Client: What is the target?

Consultant: It is late blight resistance protein homolog R1A-3 from Coffea arabica, possibly just one domain of it.

Client: These are the starting sequences.

Target: MEGQRWELMEGGFPKLRVLTLTYFKVVEWTETDPDSDDYFLCLQQLNLDSTRILKMMPSCLGRISTLETIEIDHCGDRVKSLVREIEEAQKNYGNVNLEIIID

Binder, a 64-residue miniprotein: MRAVKIKKENFEKVKKELKSFSYGIEEDGDNYIIKLIEENPEKFKKLVEKIKEKFGDIEEEEVQ

This is the structural model for those sequences.
């Protein structure tokens, strides 16, 4: 299968506070170095809307201490499961105040 | 990557026009910089035109 892929590069988004993905046609969302945290230095909110074909999310999303909210709208069960995995990783990382909003 | 710089006070009014876009937001003083993640040049051009109709001239930026 040749799905659309988005690979995060280190140093790419140091100032983003909000990221919204709507009708996002990416299947595999990954990062170049899964052990690096140099992708989202101050991200506070991740919104996924009508992003239904996504099968993989970068592991660094589980280690963003600034992340306050993930909101999911119209994304289906696969994406919900991916976000629940991120929530668990964030709790293990020490961020117990992350809010997940699922519609 | 294409971006639009707007006053923070105007963002809620611009948000309607962003409903079909994937984007990121950075802060720059009294402004937000809205960076388009997936951009189609024609779709971006129409977005800028709509924003200009509501708020007059705005700054367009080409960013990294």
């Amino acid at each position: 299968m040749e799905g659309q892929r988005w690979e995060l590069m280190e140093g790419g988004f140091p100032k983003l506070r909000v990221l919204t993905l709507t009708y996002f046609k990416v299947v595999e969302w990954t990062e170049t170095d899964p052990d690096s945290d140099d992708y989202f230095l101050c991200l506070q909110q991740l919104n996924l809307d009508s992003t239904r074909i996504l099968k993989m999310m970068p592991s660094c999303l589980g280690r963003i201490s600034t992340l306050e909210t993930i909101e999911i709208d119209h994304c289906g069960d696969r994406v919900k499961s991916l976000v629940r995995e991120i929530e668990e990783a964030q709790k293990n990382y020490g961020n117990v105040n992350l809010e997940i909003i699922i519609d | 990557m294409r971006a639009v710089k707007i006053k923070k006070e105007n963002f809620e009014k611009v948000k309607k026009e962003l409903k079909s876009f994937s984007y990121g937001i950075e802060e720059d003083g009294d402004n937000y910089i809205i960076k388009l993640i997936e951009e189609n040049p024609e779709k971006f051009k129409k977005l800028v035109e709509k924003i200009k109709e509501k708020f007059g001239d705005i700054e367009e930026e080409e960013v990294q």

Where do they meet?

Consultant: Along the target strand from Arg17 to Thr22 and its neighbouring loops. The binder's second strand pairs with it through backbone hydrogen bonds from binder Tyr23 and Ile25. The structures are modelled, so every effect on binding is a prediction, not a measurement.

Client: What do the binder mutations Met1→Pro, Leu36→Phe and Gln64→Asn do in the first trial?

Consultant: The predicted effect is neutral, so the starting design remains the current lead. Pro1 gives up methionine's contact with target Phe13, and the other two positions make no lasting contact. Binder Ile37 replaces Glu38 against target Phe24.

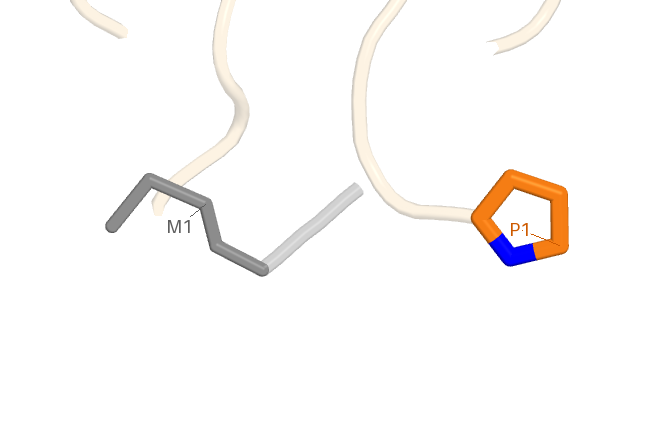
Met1→Pro, with the old binder overlaid on the new pose; close-ups show old side chains gray, new ones orange and target residues blue, though none is near enough here. Each close-up shows one of several predicted models, with close polar atoms joined by dashes; only those that persist from model to model count as bonds in the text.

Client: And Ser20→Asn, Leu36→Phe and Ile51→Leu?

Consultant: This is expected to be a stronger binder, and all three carry forward into the current lead. The contacts don't reveal why: Asn20, like serine, only grazes target Thr22 and Tyr23, while Phe36 and Leu51 have no steady hold on the target.

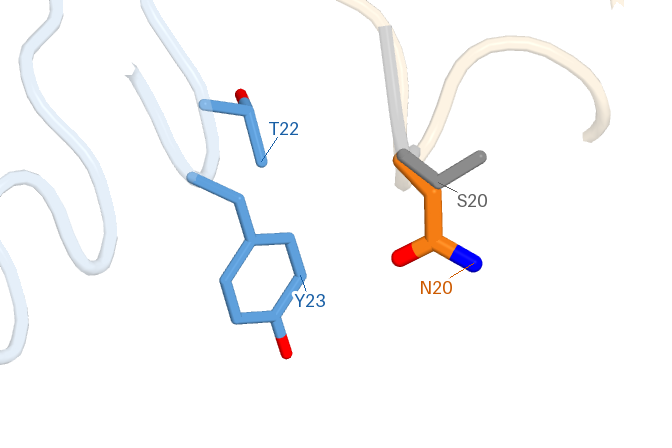
Ser20→Asn beside target Thr22 and Tyr23.

Client: How about Gly24→Ala with Ile37→Leu?

Consultant: The predicted effect is strongly negative. Ala24, in the pairing strand, presses on target Leu16, where glycine made only light contact. Leu37 keeps target Trp6 but loses Phe24. Crowding between the strands or a poorer fit in the loop could be responsible.

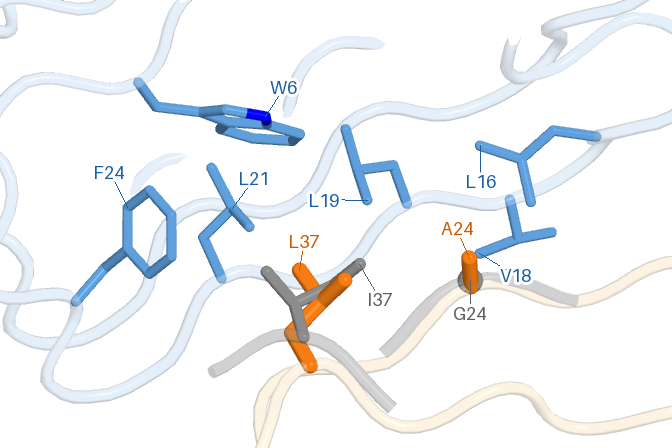
Ile37→Leu and Gly24→Ala with target Trp6, Leu16, Val18, Leu19, Leu21 and Phe24.

Client: What if Gly24→Ala comes with Ile25→Thr and Glu27→Asp?

Consultant: Expect a much weaker binder. Ala24 again meets target Leu16, and binder Glu26 loses contact with it. The smaller, polar Thr25 retains the backbone bonds but no longer rests on target Val18. Asp27 preserves the salt bridge to target Arg17, so I suspect the other two more.

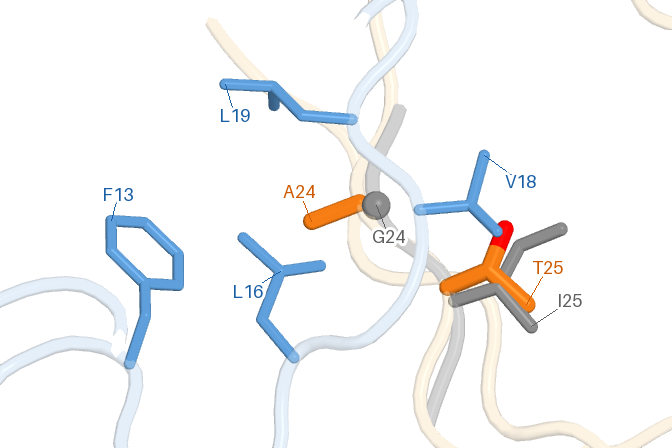
Ile25→Thr and Gly24→Ala near target Phe13, Leu16, Val18 and Leu19.

Client: What comes of Asn20→Glu and Glu26→Asp?

Consultant: The predicted effect is negative. Glu20 settles against target Tyr23, and Asp26 stays on target Lys15 and Leu16, adding a hydrogen bond to the Leu16 backbone. Those gains leave the decline unexplained.

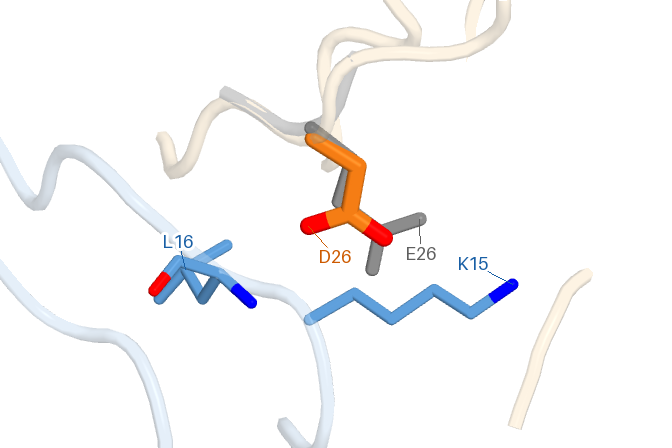
Glu26→Asp beside target Lys15 and Leu16.

Client: And Asn20→Ser, Glu38→Asn and Asn40→Asp?

Consultant: No real change is predicted, and the current lead stays. Glu38, in a binder loop, hydrogen-bonds to target Gln4 and lies on Phe24; the shorter asparagine merely brushes the surface. Ser20 remains marginal and Asp40 makes no steady contact. Glutamate's interactions appear dispensable.

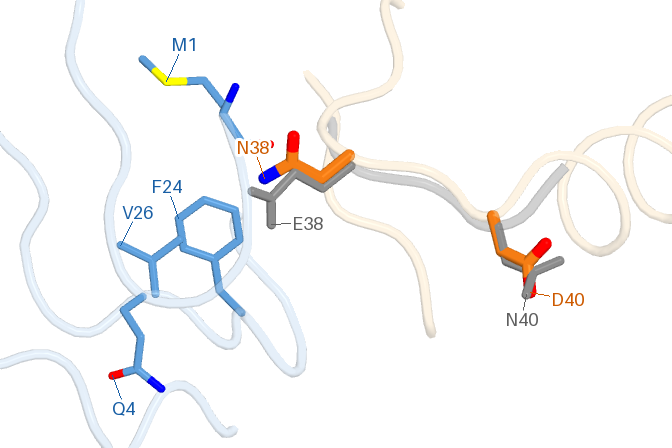
Glu38→Asn and Asn40→Asp with target Met1, Gln4, Phe24 and Val26.

Client: What about Lys35→Ile with Glu38→Leu?

Consultant: The predicted effect is positive, and both join the current lead. Leu38 trades the bond to target Gln4 for contact with both Trp6 and Phe24, aromatic rings that suit a nonpolar partner. Ile35 just reaches target Leu16. Binder Asn20, Ser22 and Ile37 also gain contacts with target Tyr23, Phe24 and Leu19, respectively. Better hydrophobic packing is a plausible cause, though neither mutation is tested alone.

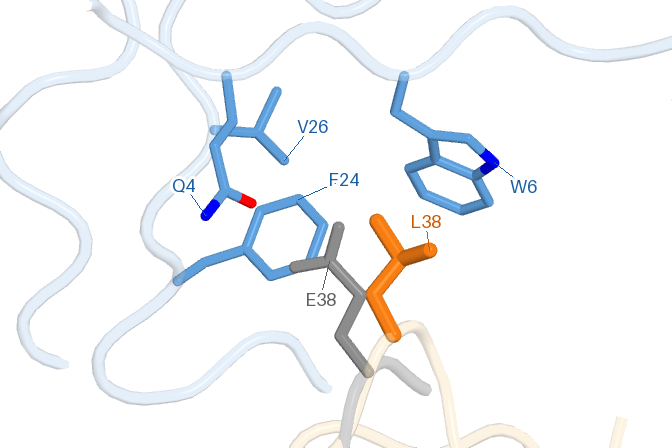
Glu38→Leu among target Gln4, Trp6, Phe24 and Val26.

Client: How do Tyr23→His, Glu26→Tyr and Leu38→Phe fare?

Consultant: They are expected to give a far weaker binder. His23 still pairs with target Thr20, Tyr26 keeps Lys15 and Leu16, and Phe38 adds target Val26. However, the binder loop at positions 20 to 22 loses contacts with target Tyr23 and Phe24 and a backbone bond to Thr22. The new rings may shift the fit.

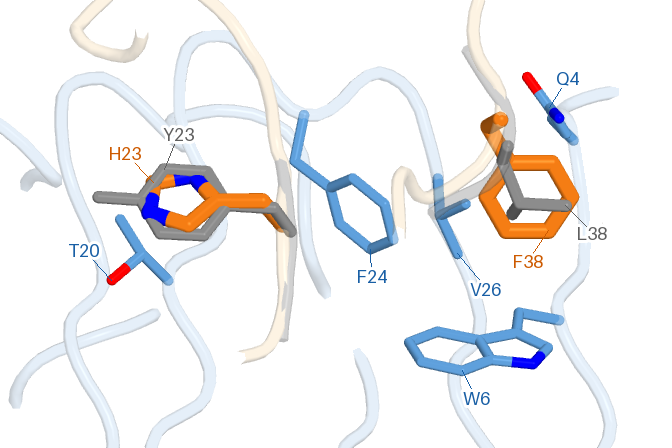
Leu38→Phe and Tyr23→His with target Gln4, Trp6, Thr20, Phe24 and Val26.

Client: And Phe21→Tyr with Glu26→Leu?

Consultant: Here the predicted effect is sharply negative. Tyr21 maintains the backbone bond to target Thr22, while Leu26 touches target Lys15 but loses Leu16. That small difference hardly explains so large a drop; the added hydroxyl might disturb the binder's own packing.

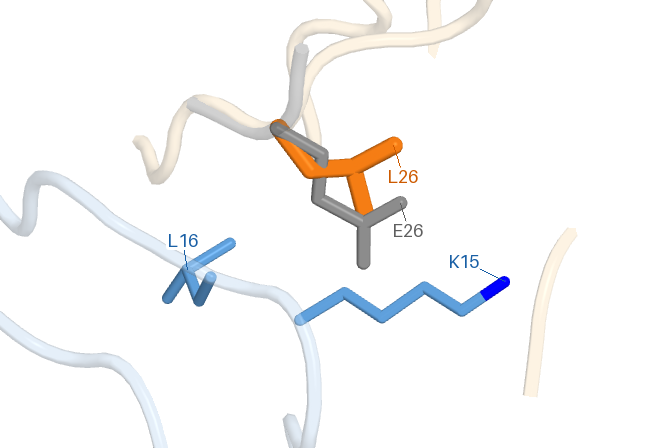
Glu26→Leu next to target Lys15 and Leu16.

Client: What happens with Lys19→Arg, Glu26→Asp and Glu27→Asp?

Consultant: A much weaker binder is expected, although every charge is conserved. Arg19 only skims target Thr22, as lysine did, and Asp27 stays on Arg17. Asp26 loses target Leu16, binder Asn20 leaves target Tyr23, and binder Phe21 loses its bond to Thr22. Both ends of the paired strand seem to loosen.

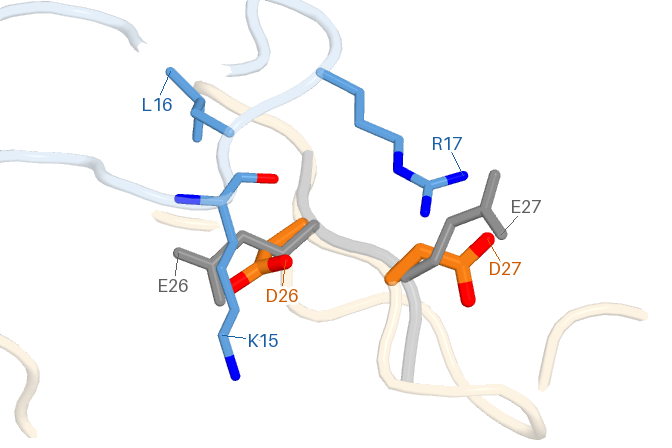
Glu26→Asp and Glu27→Asp facing target Lys15, Leu16 and Arg17.

Client: What about Phe21→Ser and Ile37→Tyr?

Consultant: The predicted effect is large and negative. Ile37 nestles among target Trp6, Phe13, Leu19 and Phe24, whereas tyrosine keeps only Phe13 and Leu19, suggesting its long ring fits poorly. Binder Leu38 also loses Trp6, and Ser22 loses Phe24. Ser21 retains the backbone bond, but removing its ring could contribute too.

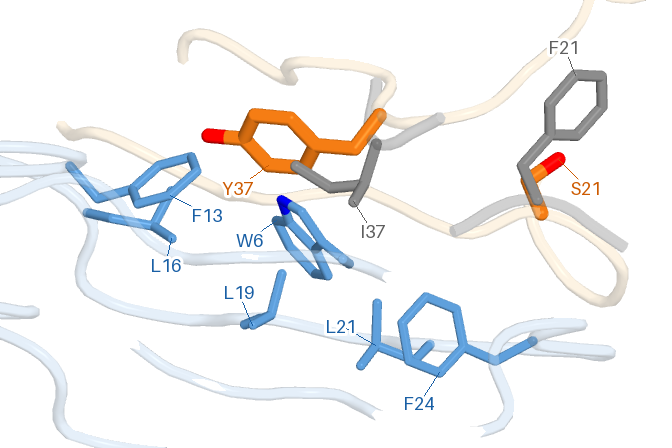
Ile37→Tyr and Phe21→Ser with target Trp6, Phe13, Leu16, Leu19, Leu21 and Phe24.

Client: And Ser22→Gly, Ile25→Thr and Ile35→Val?

Consultant: This should be a far weaker binder, with no reliable placement in the model. Glycine removes a side chain that touched target Leu21 and Phe24 and hydrogen-bonded to the Thr22 backbone. Threonine offers target Val18 less nonpolar surface, and valine shortens a residue that scarcely reached Leu16. These losses may add up.

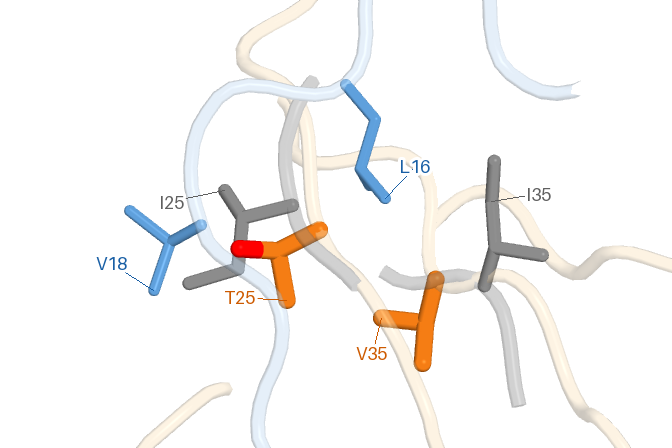
Ile25→Thr and Ile35→Val near target Leu16 and Val18.

Client: How do Asn20→His, Gly24→Glu and Glu27→Thr compare?

Consultant: Their predicted effect is strongly negative, and the binder's position is uncertain. Glu24 would put a charge beside target Leu16, Val18 and Leu19, probably a costly burial. The other mutations replace residues that lay against target Tyr23 and Arg17, so they may share the blame.

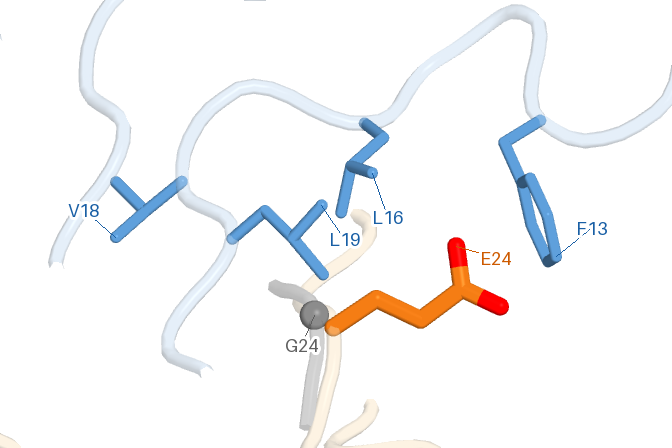
Gly24→Glu by target Phe13, Leu16, Val18 and Leu19.

Client: And Gly24→Trp with Ile25→Val?

Consultant: Again the expectation is a much weaker binder without a dependable pose. Tryptophan suits nonpolar surroundings but probably cannot fit where glycine sat. Valine also trims the side chain covering target Val18.

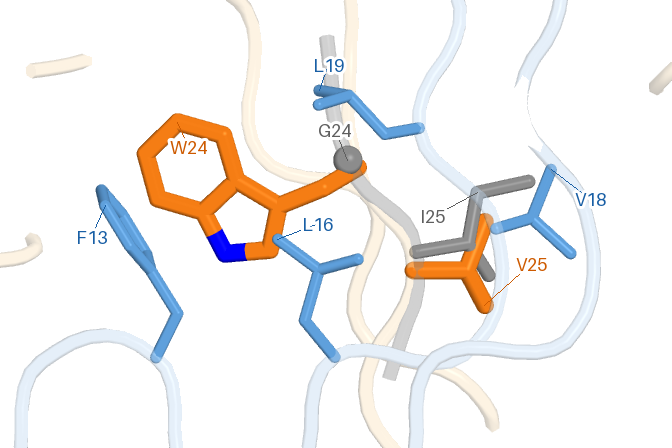
Ile25→Val and Gly24→Trp with target Phe13, Leu16, Val18 and Leu19.

Client: What follows from Phe21→Arg, Glu26→Ala and Leu38→Tyr?

Consultant: A weaker binder is predicted. Arg21 keeps the backbone bond to target Thr22, Ala26 holds Lys15 but loses Leu16, and Tyr38 adds Val26 to Trp6 and Phe24. As with phenylalanine at 38, wider coverage comes without an overall gain, but the cause isn't isolated.

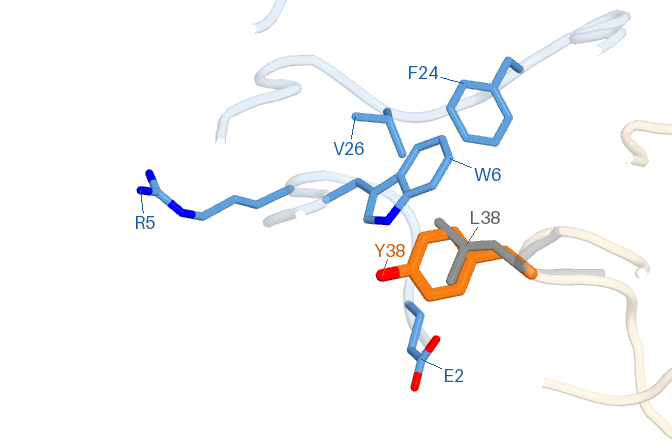
Leu38→Tyr among target Glu2, Arg5, Trp6, Phe24 and Val26.

Client: How about Ser22→Gly with Tyr23→Ser?

Consultant: The predicted effect is heavily negative. Gly22 gives up serine's hydrogen bond and packing, and Ser23 pairs with the target Thr20 backbone without covering that residue. Binder Phe21 loses its bond to target Thr22, and Ile37 leaves Phe24. Strand pairing apparently needs side-chain support.

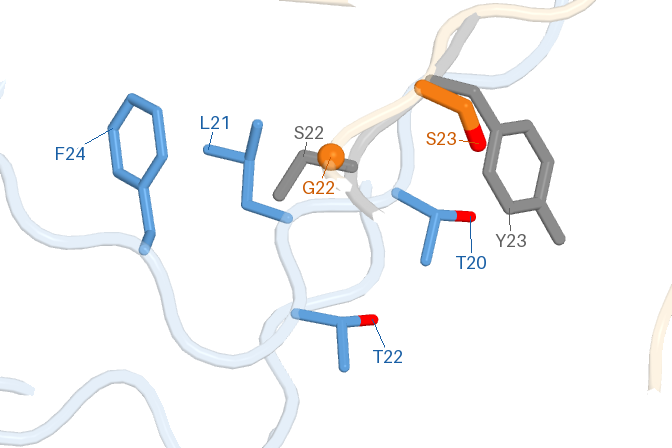
Ser22→Gly and Tyr23→Ser opposite target Thr20, Leu21, Thr22 and Phe24.

Client: And Met1→Tyr with Glu26→Ala?

Consultant: The predicted effect is about neutral, leaving the current lead in place. Tyr1 stays on target Phe13 and adds a hydrogen bond to Trp6, while Ala26 keeps Lys15 and loses Leu16. Either both changes matter little or they offset each other.

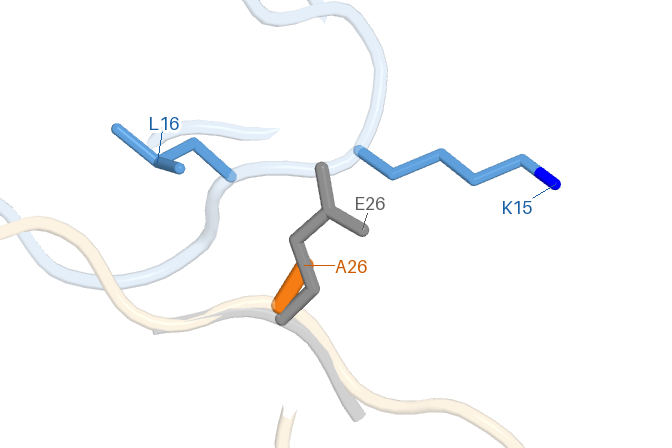
Glu26→Ala alongside target Lys15 and Leu16.

Client: Which design is best overall?

Consultant: The one carrying Ser20→Asn, Lys35→Ile, Leu36→Phe, Glu38→Leu and Ile51→Leu. It is expected to be a much stronger binder than the start, and its interface is modelled with confidence.

Final sequence: MRAVKIKKENFEKVKKELKNFSYGIEEDGDNYIIIFILENPEKFKKLVEKLKEKFGDIEEEEVQ

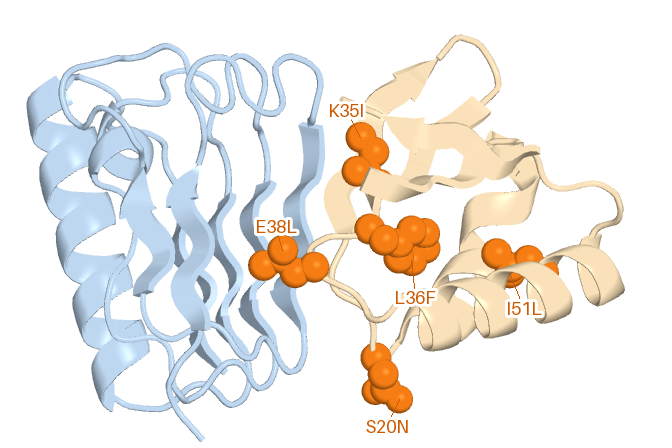
The whole final complex, with the target pale blue, the binder pale orange and side chains that differ from the start as orange spheres.

Client: So what does this target want from a binder?

Consultant: The predictions favor a paired strand beside a hydrophobic loop. In the strand, they favor Tyr23 over target Thr20, Ile25 over target Val18, and Gly24 between them, where there seems to be little room. Just before it, the small, polar Ser22 bonds to the target Thr22 backbone, as does the main chain of Phe21. At the other end, Glu26 and Glu27 lie by the target's basic Lys15 and Arg17, though Glu26 may be replaceable. In the loop, the branched, nonpolar Ile37 and Leu38 cover target Trp6 and Phe24, with Ile37 also reaching Phe13 and Leu19. Binder position 1 looks tolerant.

The predictions argue against any side chain at binder position 24, smaller residues at 22, 23 or 25, replacing Phe21, and aromatic rings at 37 or 38. Since the mutations always come in groups, each single-position preference remains an inference.